The target is a bacterial protein of the polyketide cyclase / dehydrase and lipid transport family.

Target sequence: MPHVPTGAPAGFVEYVYRKTFTVPFPSGQVWAWLNNPATFTEGQVWPFRVEFVGGGFEPGVLNVHHGPFMLFAGVIGEVREGEYRDLRYFYGSYALSPRFARPTRLQFWTRSVPEGTEVSLRVDSLVRRRFRGLWDAGQDLFWCRFPRWMASALGEG

Starting nanobody, numbered sequentially along the chain: QVQLQESGGGLVQPGGSLRLSCAASGRGFILAPISWFRQAPGKEREFVATADWIDGGTFYADSVQGRFTVSRDNAKNTVYLQMNSLKPEDTAVYYCAIFVYEGLFGSNVYWGQGTQVTVSS

Structure prediction before any mutation:
């Protein structure tokens, strides 16, 4: 796993985005969907896509996240089957990202609950202080459709 | 349009050391990190180490932590991988890569040609 340096560069602050939601599907199906590379290569909303180098979601595998004005590269860290997946970014580049914001980590948790499966995610970022509000709004906008996307994909079967 | 050239590979005994170099030329690499990967025979390419030019941060795979050191000389546009305490399992072709954003849909990963490292008794 990559070792991430401690502390924020001058002018940056640490930022955390969290989201938790429940989908009415068994945890095994939710986990399988979340850990299927095809979900993020074929099922992703254009123009977003993930490039996998050397596998899928196994520890140590390079995942490169592509999107509008973005390129993030990270290595899958700890994976606890059916429960948890860690991705540590060692590189983030928006056209503005090195100067304003860069994600450093993406984590997912799943667990079985009476209503189906509870899914939690966390995005760690380094962000310039004055752009924190804009970055937060961007994270909300990006992730707000994720629960619906997951539920729709799993409902179609 | 970034070109990467690795050098410094060779044959070394277990416990030995080697220093790899990755020289970058072309446009677009000034802000982008240069990373090291390796591919052993019959295995997929795996991450080794990276040097982030912005904050001077370094990142290492667990398998090399404490034995390998990555450094960058911006004046020479060169990244180095100092490999100490080498083991037979470090035998691989070592590649450097640069991750470059070139526009709306023009993000690219550029790879060097690779340099062979063989650790053998």
């Amino acid at each position: 796993m990559p070792h991430v340096p401690t502390g924020a560069p001058a002018g940056f602050v640490e930022y955390v985005y969290r989201k938790t939601f429940t989908v009415p599907f068994p945890s095994g199906q939710v986990w399988a969907w979340l850990n299927n590379p095809a979900t993020f290569t074929e099922g992703q909303v254009w123009p977003f896509r993930v490039e996998f180098v050397g596998g899928g979601f196994e520890p140590g595998v390079l995942n490169v996240h592509h999107g509008p004005f973005m390129l993030f590269a990270g290595v899958i860290g700890e994976v606890r089957e059916g429960e948890y997946r860690d991705l540590r970014y060692f590189y983030g580049s928006y056209a503005l990202s090195p100067r304003f914001a860069r994600p450093t980590r993406l984590q997912f948790w799943t667990r079985s609950v009476p209503e189906g499966t509870e899914v939690s995610l966390r995005v760690d970022s380094l962000v310039r202080r004055r752009f924190r509000g804009l970055w937060d709004a961007g994270q909300d906008l990006f992730w707000c459709r994720f629960p619906r996307w997951m539920a729709s994909a799993l409902g179609e079967g | 349009q970034v070109q990467l050239q690795e050098s410094g590979g060779g044959l070394v005994q277990p416990g030995g050391s080697l220093r790899l170099s990755c020289a970058a030329s072309g446009r677009g690499f000034i802000l982008a990190p240069i990373s090291w990967f390796r591919q052993a025979p019959g295995k997929e390419r795996e991450f080794v180490a990276t040097a982030d030019w912005i904050d001077g941060g370094t990142f290492y795979a667990d398998s090399v932590q404490g034995r390998f050191t990555v450094s960058r000389d911006n004046a020479k546009n060169t990244v180095y991988l100092q490999m100490n305490s080498l083991k037979p399992e470090d035998t691989a072709v070592y590649y450097c890569a640069i991750f470059v954003y070139e526009g709306l849909f023009g993000s690219n990963v550029y790879w060097g040609q690779g340099t062979q490292v063989t650790v053998s008794s």

Every structure and effect described here is a computer prediction, with no lab measurement behind it.

Q: Should I expect Y101→F, in the binder's CDR3, to leave binding intact or change it?

A: It is predicted to leave it intact. Y101 hydrogen-bonds to the backbone of target F69 and lies against F69 and A95. Phenylalanine lacks the hydroxyl and loses that bond, but its ring meets target F69, M70, L71 and S93, while binder Q65 picks up target H3. The new packing may offset the lost bond. The starting design remains the reference.

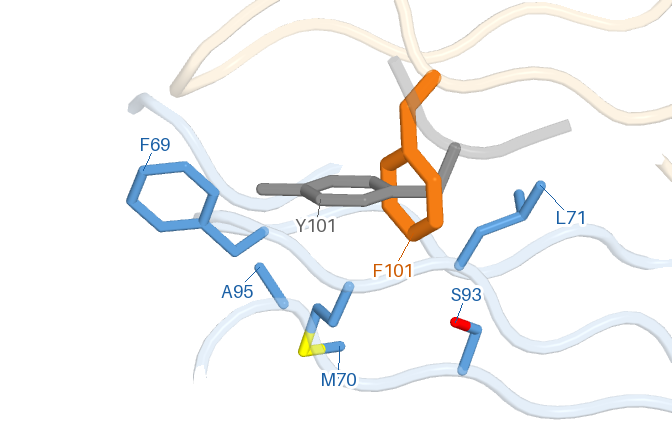
Y101→F beside target F69, M70, L71, S93 and A95, with the old side chain gray, the new one orange and target residues blue. Throughout, dashed lines are the polar contacts of just the one model drawn; only those that persist from model to model count as bonds in the text.

Q: Does D55→A, in CDR2, leave the binder better or worse than the reference?

A: Neither; predicted binding is about equal. D55 forms a salt bridge with target R102 and touches P9. Alanine has no charge to offer, yet it rests against R102 and hydrogen-bonds to it through its own backbone. The salt bridge appears dispensable, and the reference stands.

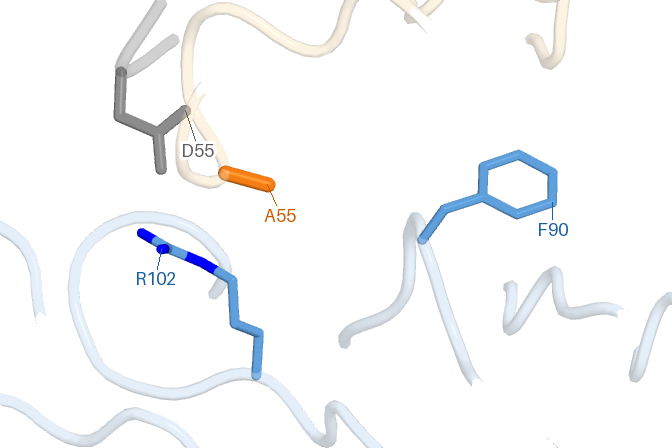
D55→A near target F90 and R102, with the old binder laid onto the new pose.

Q: How about P33→A, in CDR1? Is it worth it?

A: Not for binding here, as no change is expected. Proline and alanine both sit against target Y91, so either small nonpolar residue seems able to cover that ring. Elsewhere, binder D62 gains a backbone-to-backbone hydrogen bond with target M1, to no evident benefit. The reference keeps P33.

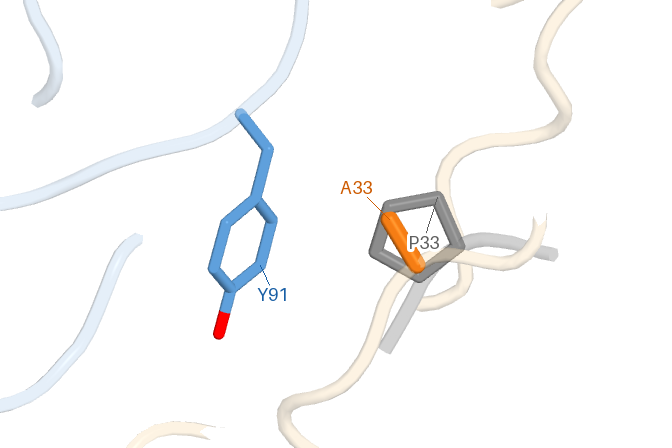
P33→A next to target Y91.

Q: Would F99→V, in CDR3, make the binder hold the target any differently?

A: Yes, more weakly, according to the prediction. F99 lies on a hydrophobic patch formed by target L62, V64, A73 and F90. Valine is also hydrophobic but probably too short to span it. The mutant has no reliably modelled pose, so that explanation rests on the old contacts alone. F99 stays.

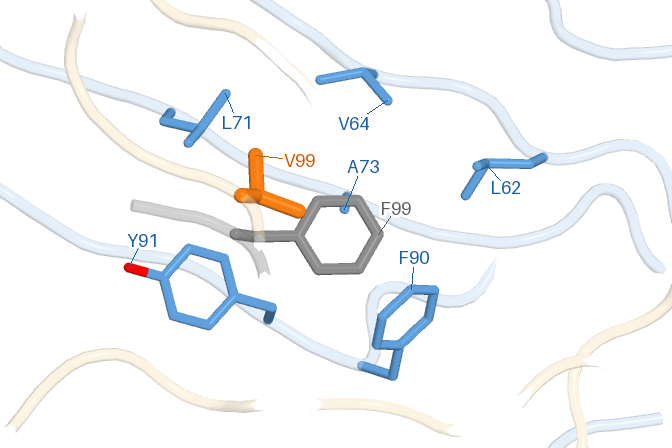
F99→V with target L62, V64, L71, A73, F90 and Y91.

Q: Would S107→R, also in CDR3, make the binder better?

A: Probably not; predicted binding is worse. S107 hydrogen-bonds to target H66 and nestles against L71. With arginine, the binder cannot be placed on the target with confidence. A long, charged side chain may not fit where serine makes its short-range bond. The substitution is dropped.

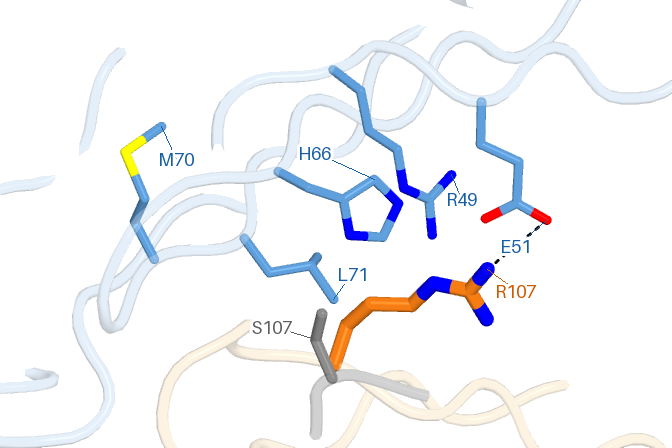
S107→R with target R49, E51, H66, M70 and L71.

Q: Should I expect D55→Y to preserve binding or alter it?

A: Expect it to be preserved. Tyrosine gives up the salt bridge, leans on target F12 and R102, and hydrogen-bonds to the backbone of P98. Binder Y101 also gains contact with target L71 and a bond to the S93 backbone. These additions bring no net predicted gain, so the reference is unchanged.

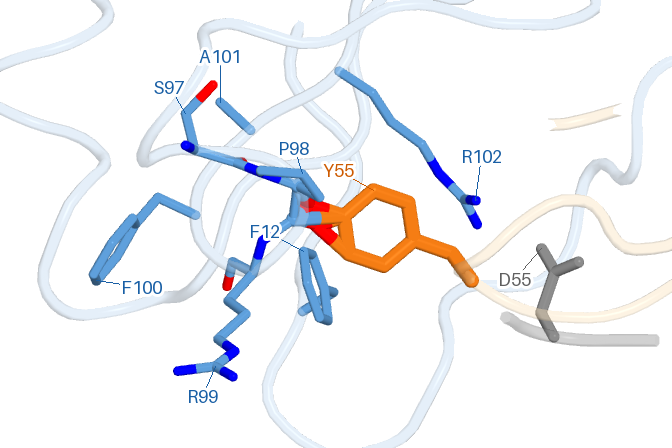
D55→Y beside target F12 and the stretch from S97 to R102.

Q: Is the binder better or worse off with L31→F, in CDR1?

A: Neither; computed binding is much the same. L31 only grazes target Y91, and phenylalanine finds no lasting contact with the target. A larger hydrophobic group presumably adds little when it has nothing to lie against. L31 is retained.

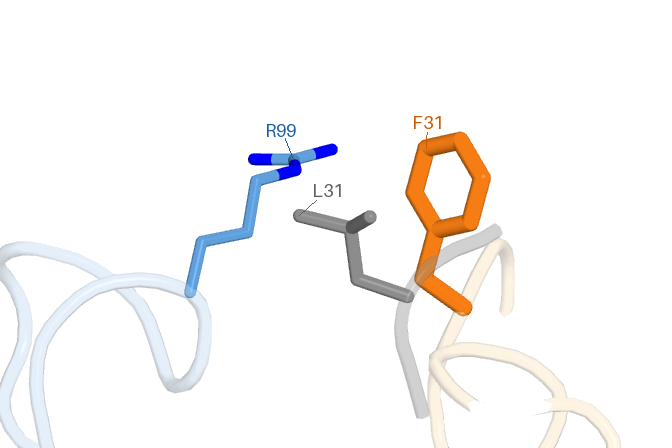
L31→F shown with target R99.

Q: Is D55→G worth making?

A: Not for binding, which is expected to stay level. Glycine removes the side chain and its salt bridge to target R102, leaving just a brush with P9. Since aspartate, alanine, tyrosine and glycine all fare alike, binder position 55 seems to contribute little. The reference keeps its aspartate.

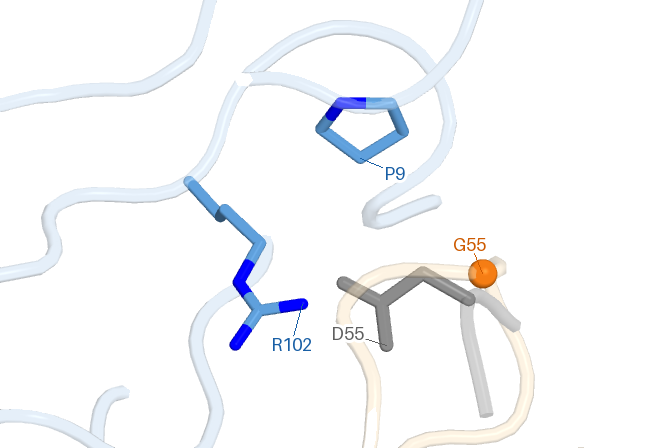
D55→G near target P9 and R102.

Q: Would F99→H bind any differently from the reference?

A: Yes, it is predicted to bind far more weakly. Histidine keeps a flat ring, but a smaller and more polar one, and target L62, V64, A73 and F90 offer no side-chain partners for its nitrogens. That mismatch is a plausible cause, though no dependable pose emerges to confirm it. F99 stays.

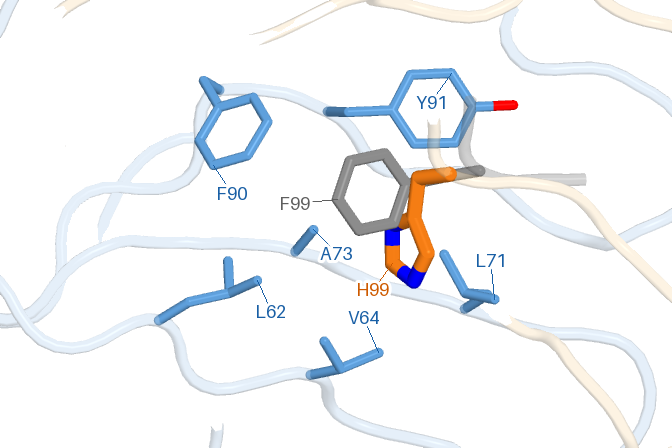
F99→H with target L62, V64, L71, A73, F90 and Y91.

Q: Would L104→A, in CDR3, improve the binder?

A: Probably not; it looks unchanged in the prediction. L104 rests on target F69. Alanine still touches that residue and adds a hydrogen bond between the two backbones, which suggests that leucine's bulk is not needed here. The mutant does not replace the reference.

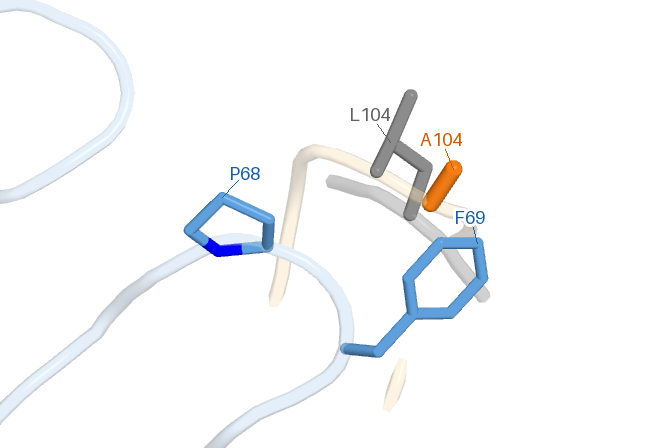
L104→A beside target P68 and F69.

Q: Should I expect F99→S to leave binding as it is, or change it?

A: Change it, and much for the worse, the prediction says. Serine is small and polar, so it supplies neither the reach nor the oily surface that phenylalanine brings to target L62, V64, A73 and F90. The pose is again too uncertain to read new contacts from. The starting design is still the reference.

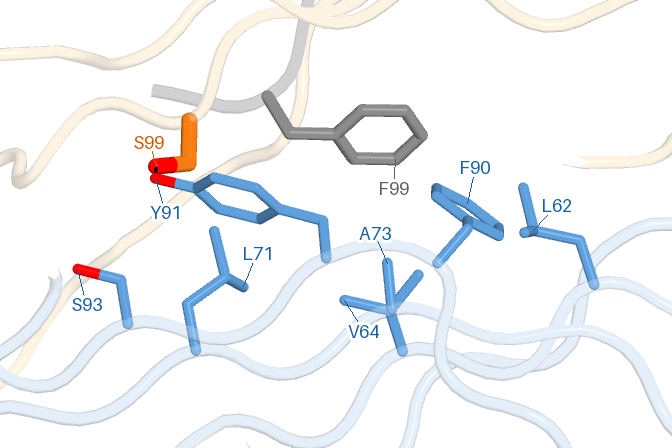
F99→S with target L62, V64, L71, A73, F90, Y91 and S93.

Q: Does F59→V, in CDR2, leave the binder better or worse than the reference?

A: Better, as modelled. F59 lies against target H3, V4, P5 and F90, whereas valine touches P2. With the ring gone, binder Y60 and D62 form backbone-to-backbone hydrogen bonds with target H3 and M1 respectively, and binder I54 reaches target R99. The smaller side chain may let the target's N-terminus settle along the binder's backbone. This mutant becomes the reference.

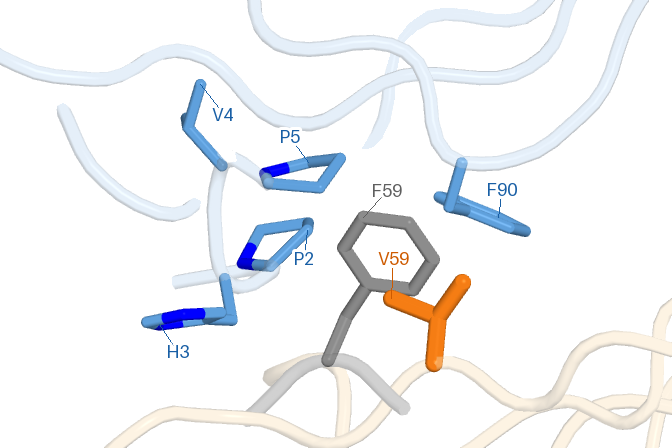
F59→V beside target P2, H3, V4, P5 and F90.

Q: How about P33→A now that V59 is in place? Is it worth it?

A: Probably, yes; a gain in binding is predicted. Alanine touches target Y91 just as proline does, while the binder loses the salt bridge from D52 to target R102 and the contact from I54 to target R99. These contacts do not explain the gain. The same substitution was neutral in the starting design, so its effect seems to depend on context. A33 joins V59 in the reference.

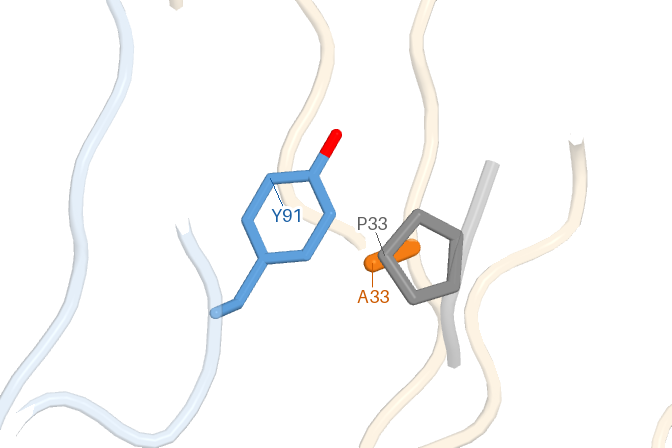
P33→A in the V59 binder, next to target Y91.

Q: Would G106→R, in CDR3, make the binder hold the target any differently?

A: Yes, more strongly in the prediction. Neither glycine nor arginine keeps a steady contact with the target, but the neighbors gain some. Binder L104 forms a backbone-to-backbone hydrogen bond with target F69, and binder F105 settles against target W46 and P68. Replacing a flexible glycine may favor a loop shape that presents them well. R106 is carried forward with A33 and V59.

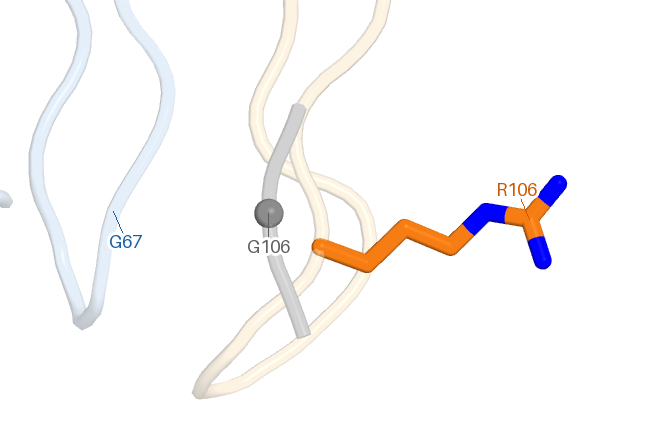
G106→R shown with target G67.

Q: Would F99→W make the binder better?

A: Probably not; predicted binding falls. In the current reference, F99 touches target V64, L71, A73 and F90. Tryptophan keeps them all and adds L62, but binder V109 loses its contact with target V64. The larger ring may crowd the site and push that neighbor away. F99 is kept.

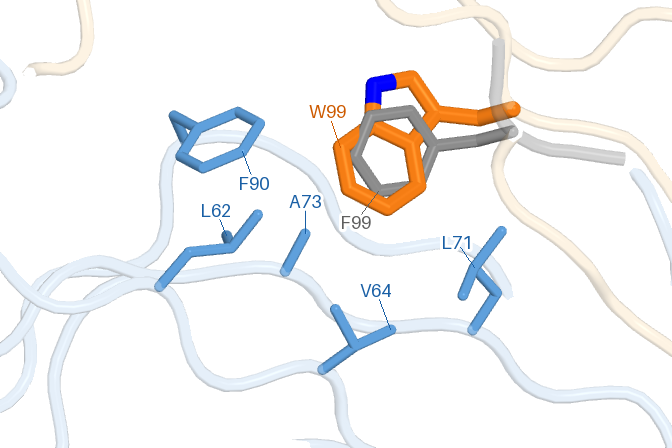
F99→W among target L62, V64, L71, A73 and F90.

Q: Should I expect S107→W to leave binding intact or change it?

A: Expect a large change for the worse. In this reference, S107 hydrogen-bonds to target H66 through both backbone and side chain, and touches L71. Tryptophan loses those bonds and lies against target M70, L71, S93 and L96. Binder F105 gains contact with target F69, but binder Y101 loses target M70 and L71, and binder L104 loses its backbone bond to F69. As with arginine, bulk here seems to disturb the loop's fit. S107 stays.

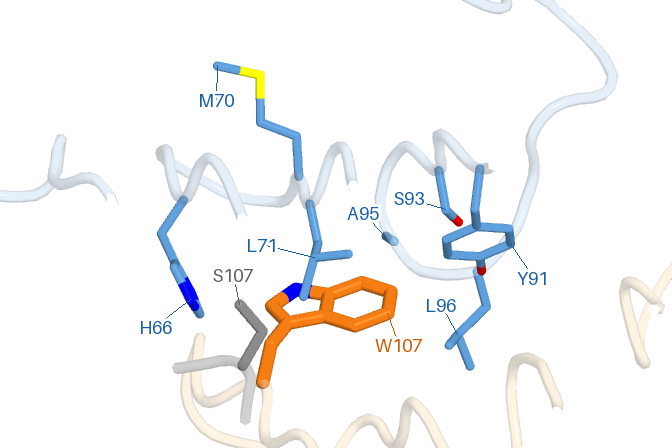
S107→W with target H66, M70, L71, Y91, S93, A95 and L96.

Q: Is the binder better or worse with V59→F, which restores the original residue?

A: Far worse, by prediction. Valine now contacts both target P2 and F90, while the restored phenylalanine only skims F90. With A33 and R106 present, the ring does not recover its original contacts with the target's N-terminus. This supports the idea that a compact side chain fits better here, and V59 remains.

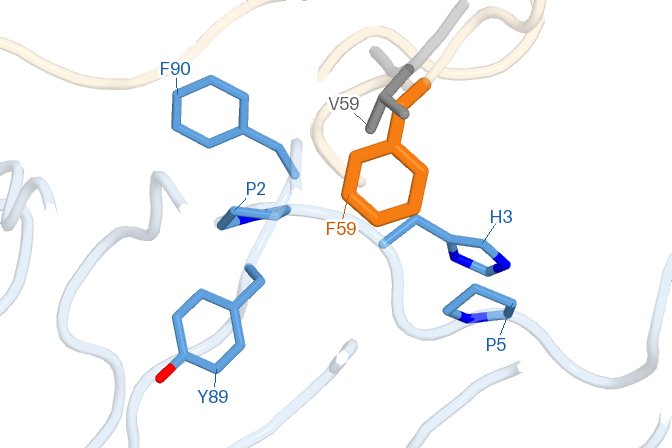
V59→F near target P2, H3, P5, Y89 and F90.

Q: Is V109→M, in CDR3, worth making?

A: Not for binding; no change is expected. Valine touches target V64, and the longer methionine extends to E51, V53 and L62 as well. The wider contact may be offset by the cost of holding a flexible side chain still. The reference keeps V109.

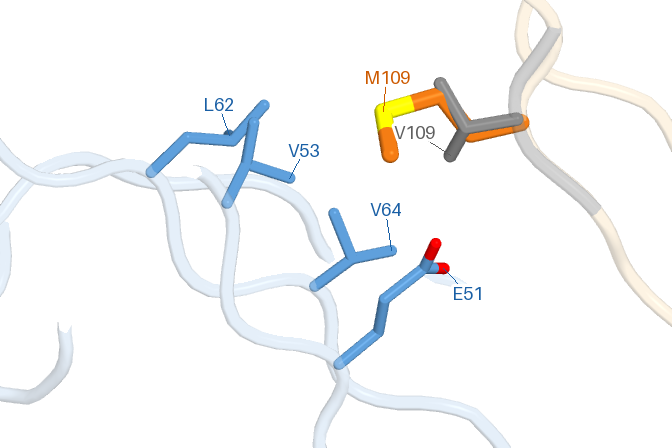
V109→M beside target E51, V53, L62 and V64.

The best design overall carries P33→A, F59→V and G106→R, and is predicted to bind far better than the start, with a confidently modelled interface.

Final sequence: QVQLQESGGGLVQPGGSLRLSCAASGRGFILAAISWFRQAPGKEREFVATADWIDGGTVYADSVQGRFTVSRDNAKNTVYLQMNSLKPEDTAVYYCAIFVYEGLFRSNVYWGQGTQVTVSS

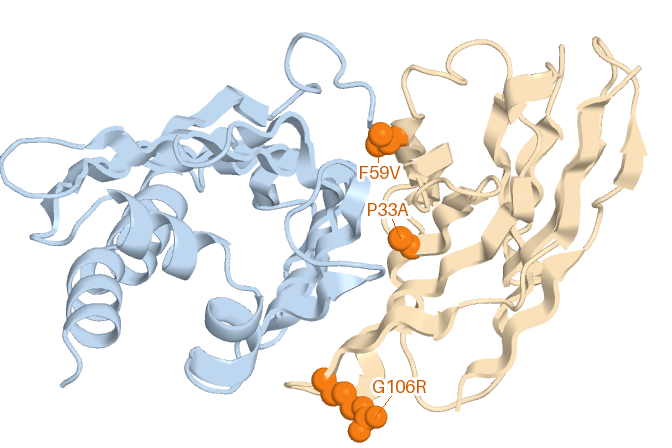
The whole final complex, with the target pale blue, the binder pale orange and the side chains that differ from the start as orange spheres.

Q: What does this target want from a binder?

A: The predictions favor hydrophobic cover for the target's strand residues L62, V64, L71, A73 and F90. Binder F99 is central to it, flanked by F37, F47, V109 and W111. Phenylalanine suits position 99 best among the residues tried, with tryptophan and valine worse, and the polar histidine and serine far worse.

In the rest of CDR3, the predictions favor a small hydrogen-bonding serine at 107, facing target H66, over bulky arginine or tryptophan. Either tyrosine or phenylalanine serves at 101, near target F69 and L71. Arginine is preferred to glycine at 106, apparently because it helps binder L104 and F105 meet the target's loops.

At binder position 59, compact valine is favored over phenylalanine, probably because it leaves room for backbone pairing with the target's N-terminus. With V59 present, alanine is preferred to proline at 33, against target Y91.

Binder positions 31, 55, 104 and 109 tolerate the substitutions tried but gain nothing from them. The predictions give little reason to chase salt bridges to target R102 or extra contacts for their own sake. What they most clearly advise against is a polar residue at binder position 99 and a bulky one at 59 or 107.